# Stepwise changes to an antibody Fv directed at SirA

The target is the response regulator SirA from Cystobacterineae, and the sequence used may be a single domain of it. The site consists of helical surface and neighboring loops, where exposed hydrophobic side chains lie among basic and acidic ones.

Target sequence: MYEPTRHRVSAFLVDARGKACPAPIIELAKALRTHASVELWADDPAAWADLEAFGQATGHRIEWPADTQPILRAVIDRAERP

Starting Fv: VH: EVQLVESGGGLIQPGGSLRLSCSASEFTLSDYYLTWVRQAPGKGLEWVSIIFVEGWTKYADSVKGRFSISRDDSRNTLYLQMNSLRAEDTAVYYCARSEDSDDPDHVDLALDIWGQGTMVTVSS VL: QSALTQPPSASGSPGQSVTISCTGTRSDVKNLYYVSWYQQHPGKAPKLIISENTKRASGVPARFSGSKSGNRASLTVSGLQTEDEADYYCSSYLDSSHPIVFGTGTKVTVL

All structures and binding outcomes described here come from computation, and none has been measured. Antibody residues are marked HC (heavy chain) or LC (light chain), unmarked residues belong to the target, and numbering is sequential along each chain. Each design is built on and compared with the template, the best design so far, which is initially the starting Fv.

## HC E54D + LC S96V

HC E54, in CDR-H2, rests against A29 and F54 and forms a salt bridge with R33, while LC S96, in CDR-L3, hydrogen-bonds to D50. Changing them to aspartate and valine is computed to be strongly unfavorable. No reliable binding geometry emerges. The shorter aspartate may fail to reach its partners, but the two effects cannot be separated.

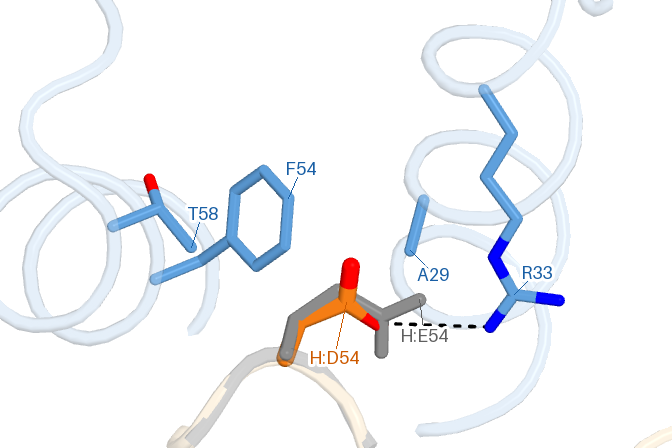
HC E54D near A29, R33, F54 and T58, with the old side chain gray, the new one orange and target residues blue. In every panel, a dashed line is a polar contact in that particular model; the description keeps to bonds found in a majority of the models.

## LC S96P

LC S96, the hydrogen-bond partner of D50, now becomes proline. The modelled interface deteriorates. Proline only grazes C21, D44 and A46, and either the missing hydroxyl or the ring's constraint on the loop could be responsible.

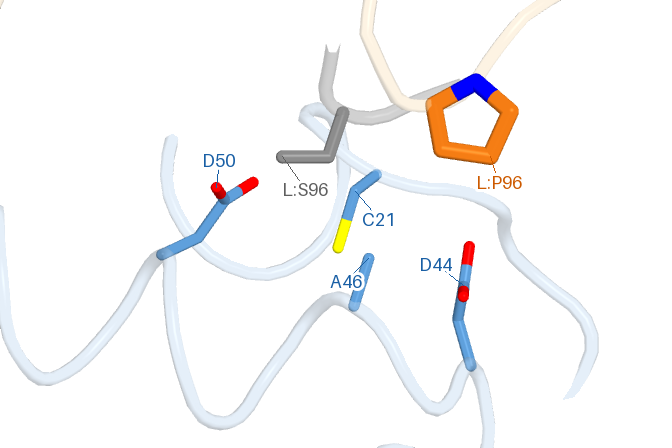
LC S96P with target C21, D44, A46 and D50.

## HC W56E + LC D95Y

Glutamate replaces HC W56, which lies against I25, D50 and F54 from CDR-H2, and tyrosine replaces LC D95, a CDR-L3 residue that skims C21 and P22. This design is predicted to bind far more weakly, and it cannot be placed with confidence. Trading a large aromatic ring for a negative charge near D50 is a plausible cause, although the LC change may contribute.

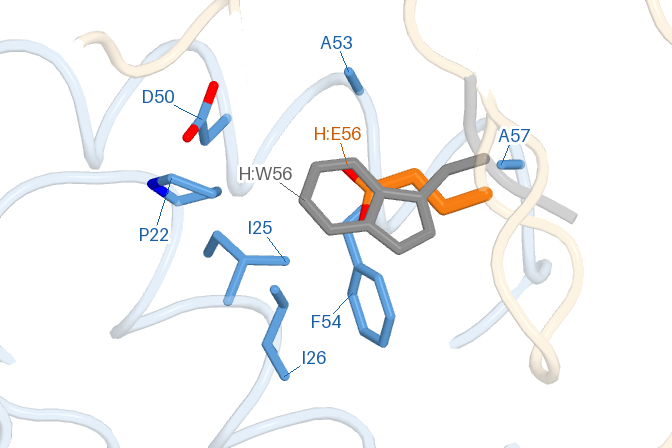
HC W56E amid target residues including I25, D50 and F54.

## HC D100R + HC D103E

In CDR-H3, HC D100 forms a salt bridge with R33, and HC D103 lightly brushes K30. With arginine and glutamate in their places, predicted binding is weaker. HC E103 gains a backbone hydrogen bond to K30, but HC R100 brings positive charge against R33, which also loses its bridge to HC E54. Repulsion probably outweighs the gains, which include a salt bridge from HC D105 to K19.

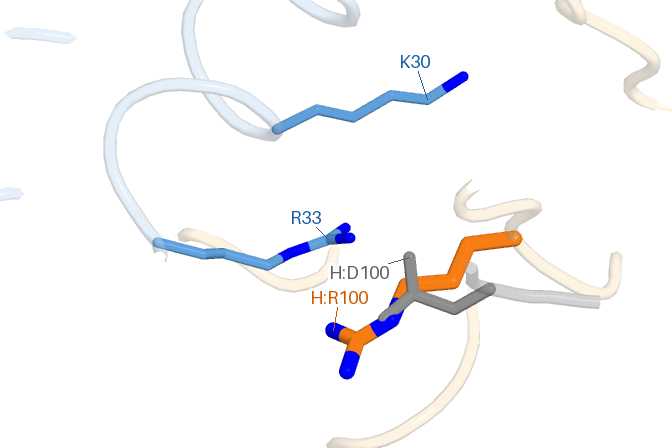
HC D100R beside target K30 and R33.

## HC Y33F + LC Y93R

HC Y33, in CDR-H1, has only glancing contact with I26, K30 and R33, whereas LC Y93, in CDR-L3, covers A20, P22 and A23. Substituting phenylalanine and arginine improves the modelled interface, and this design becomes the template. HC F33 settles against I26, LC R93 retains contact with P22, and HC W56 extends to A53. A better hydrophobic fit at I26 may help, but neither change can be credited alone.

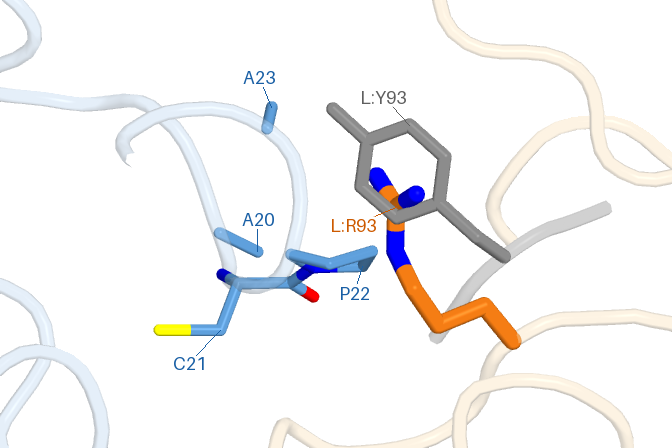
LC Y93R with target A20, C21, P22 and A23.

## HC P104I

HC P104, in CDR-H3, makes marginal contact with K19, E27 and K30. Changing it to isoleucine is computed to be roughly neutral, so the template stands. Isoleucine lies against F12, E27, K30 and A31, and nearby loop residues gain contacts too. The loss of proline's rigidity may offset these additions.

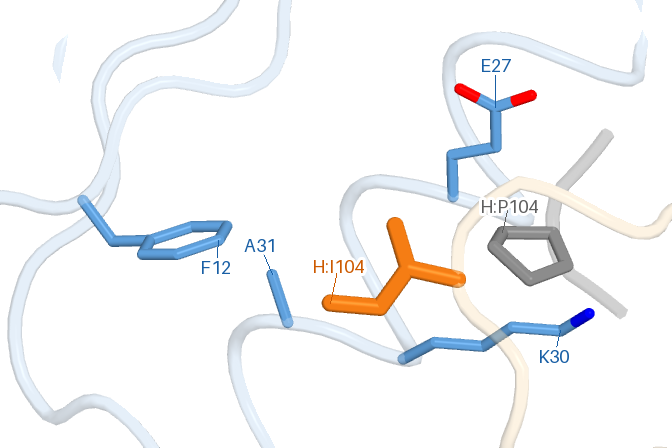
HC P104I with target F12, E27, K30 and A31.

## LC L94T

Threonine replaces LC L94, a CDR-L3 residue with no persistent target contact. The design is predicted to bind more tightly and is carried forward as the template. Threonine also stays clear of the target, but HC K58 now rests against D50. The effect may be indirect, through loop shape, since the residue's own contacts do not explain it.

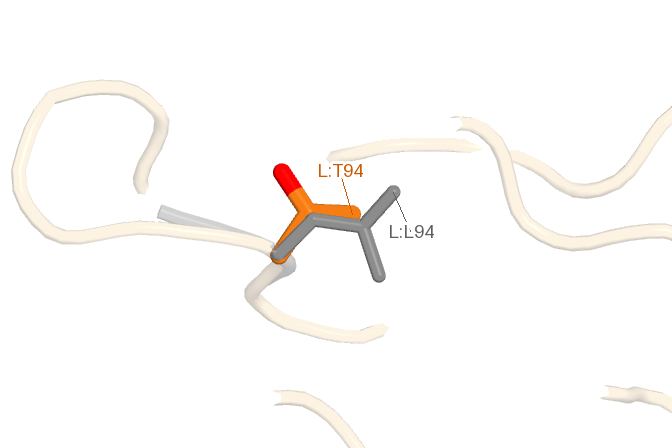
LC L94T, with no target residue near enough to be drawn.

## HC K58T + LC S96N

HC K58, in CDR-H2, lies against D50 and pairs with its charge, while LC S96 has no stable contact in this template. The change to threonine and asparagine is computed to be unfavorable. HC T58 scarcely reaches D50, and LC N96 only brushes A20. Contacts from HC W56 to A53, HC D105 to K19 and LC Y33 to A20 disappear. Losing the D50 salt bridge is a likely contributor, though it is not tested alone.

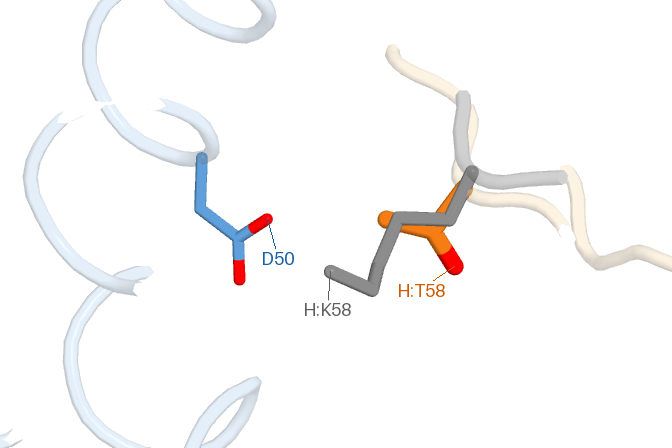
HC K58T beside target D50.

## LC Y33F

LC Y33, which meets A20 from CDR-L1, loses its hydroxyl to become phenylalanine. Predicted binding is essentially unchanged, and the template keeps tyrosine. Phenylalanine makes no lasting target contact, suggesting that this contact with A20 contributes little.

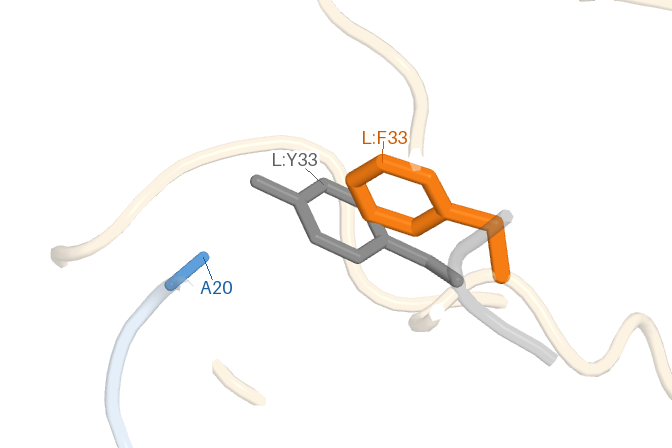
LC Y33F beside target A20.

## HC K58R + HC L109F

Arginine replaces HC K58, the salt-bridge partner of D50, and phenylalanine replaces HC L109, which touches P22 from CDR-H3. The modelled interface holds about level, and neither change is kept. Arginine preserves the bridge, phenylalanine contacts P22 and I26, and HC E54 reaches T58. Either basic side chain appears to suit D50, while the added contacts bring no evident net gain.

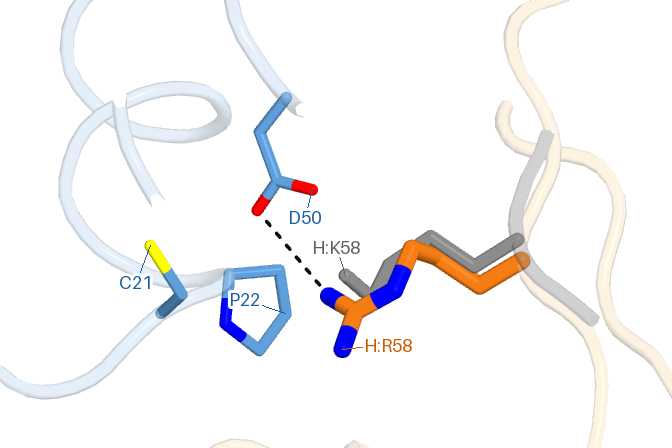
HC K58R with target C21, P22 and D50.

## HC E54Q

HC E54, which contacts A29 and F54 and bridges to R33, becomes glutamine, of similar size but uncharged. The design is predicted to bind about as tightly as the template, which is retained. Glutamine gives up the salt bridge but still lies along A29 and F54. Reach and shape thus seem to matter more than charge, consistent with the earlier aspartate design.

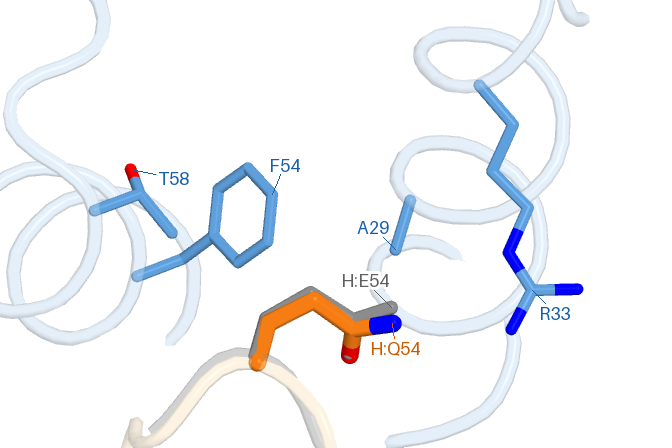
HC E54Q with target A29, R33, F54 and T58.

## HC W56Q + LC S96G

HC W56 now spans P22, I25, D50, A53 and F54, while LC S96 has no steady partner. When they become glutamine and glycine, the modelled interface deteriorates sharply. No dependable bound arrangement is found. Both designs lacking the tryptophan fare badly, which points to its broad ring as important, although each has a second change and glycine may loosen CDR-L3.

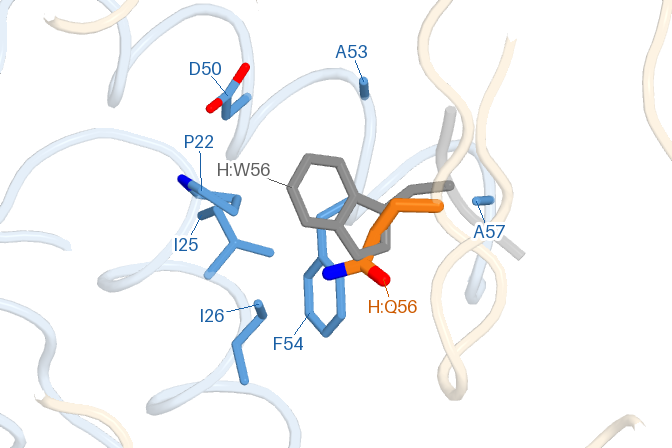
HC W56Q amid target residues including P22, I25, D50, A53 and F54.

## HC F52I

HC F52, in CDR-H2, sits against P22 and I26. Isoleucine here is computed to be highly unfavorable. It keeps I26 but loses P22, and although HC V53 gains contact with A29, HC E54 disengages from A29, R33 and F54. The flat ring may both cover the hydrophobic surface and position its loop in a way that a branched side chain cannot.

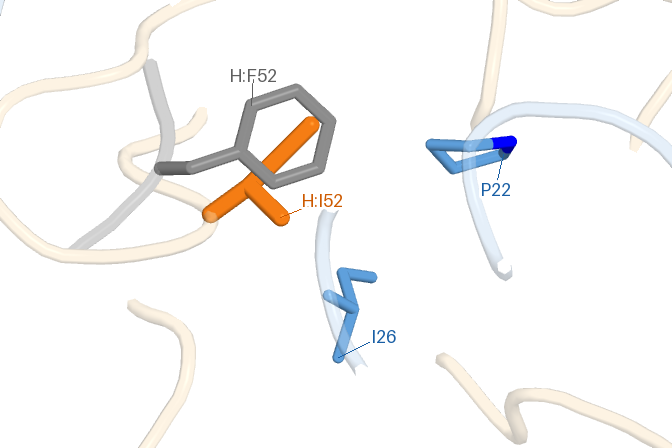
HC F52I beside target P22 and I26.

## HC F52I + HC E54I

Isoleucine replaces both HC F52, which touches P22 and I26, and HC E54, which engages A29, R33 and F54. Much weaker binding is predicted. The antibody shifts on the target, with HC I52 reaching P22 and I26 but HC I54 merely skimming F54 and T58. Despite some new contacts elsewhere, HC W56 comes away from A53 and F54. Hydrophobicity alone apparently cannot substitute for the original shapes in CDR-H2.

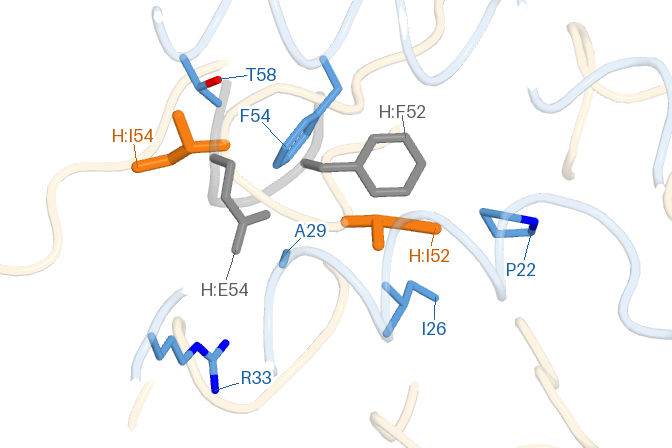
HC F52I + HC E54I with target P22, I26, A29, R33, F54 and T58.

## HC S101D

HC S101, in CDR-H3, makes a backbone hydrogen bond to K30 and is changed to aspartate. The change is computed to be favorable and enters the template. Aspartate forms a salt bridge with K30 and a backbone hydrogen bond to R33. HC D102 gains a bridge to R33, while HC D105 loses its bridge to K19. The added negative charge probably complements this basic stretch of helix.

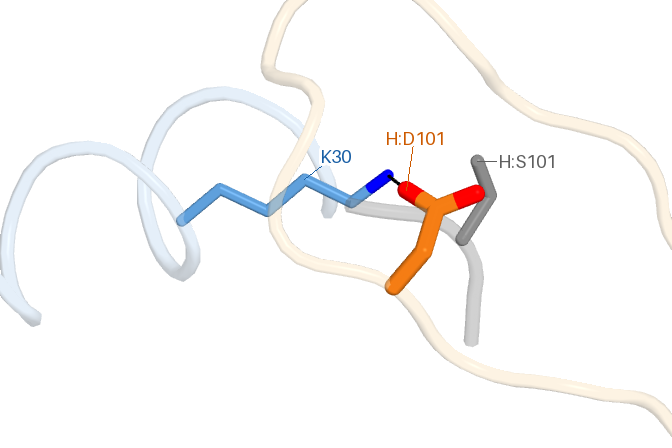
HC S101D beside target K30.

## HC L109Y

Tyrosine replaces HC L109, which in this template only grazes P22 and I26. The design is predicted to bind much more weakly and is not kept. Tyrosine makes equally faint contact, and LC Y33 loses A20, which hardly explains so large an effect. Since phenylalanine is tolerated alongside HC K58R on an earlier template, the hydroxyl may be hard to accommodate.

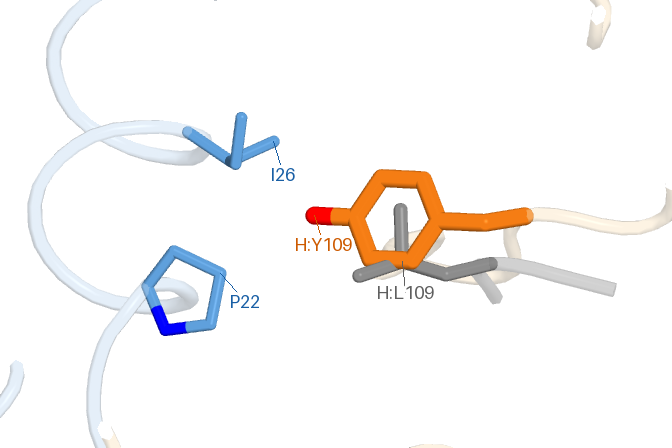
HC L109Y beside target P22 and I26.

## HC Y33F + HC S101D + LC Y93R + LC L94T

The best design overall carries these four changes. It is predicted to bind far more tightly than the starting Fv, and its interface is modelled with confidence.

Final Fv: VH: EVQLVESGGGLIQPGGSLRLSCSASEFTLSDYFLTWVRQAPGKGLEWVSIIFVEGWTKYADSVKGRFSISRDDSRNTLYLQMNSLRAEDTAVYYCARSEDDDDPDHVDLALDIWGQGTMVTVSS VL: QSALTQPPSASGSPGQSVTISCTGTRSDVKNLYYVSWYQQHPGKAPKLIISENTKRASGVPARFSGSKSGNRASLTVSGLQTEDEADYYCSSRTDSSHPIVFGTGTKVTVL

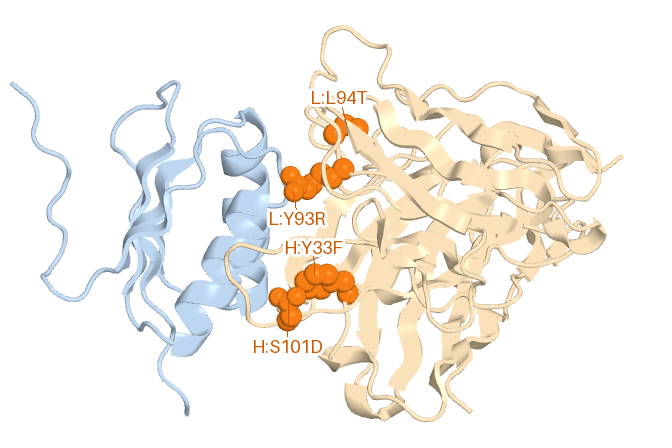
The final complex, with the target pale blue, the antibody pale orange and side chains that differ from the start as orange spheres.

## What this target wants from a binder

The predictions favor an aromatic core over the target's hydrophobic surface. HC F52 covers P22 and I26, HC W56 stretches across P22, I25, D50, A53 and F54, and HC F33 and HC V107 add nonpolar contact at I26. At HC position 54, either glutamate or glutamine has the reach to lie along A29 and F54.

Around this core, they favor complementary charge: aspartates at HC positions 100 to 102 facing K30 and R33, and lysine or arginine at HC position 58 facing D50. In CDR-L3, LC R93 and LC P99 contact P22, and threonine is preferred to leucine at LC position 94 despite making no steady contact.

The modelled results argue against removing the CDR-H2 aromatic rings, or placing proline at LC position 96 or tyrosine at HC position 109. Paired changes also caution against a short or branched residue at HC position 54, positive charge beside R33, and leaving D50 without a basic partner. Extra contact alone, as with HC P104I, does not ensure tighter predicted binding.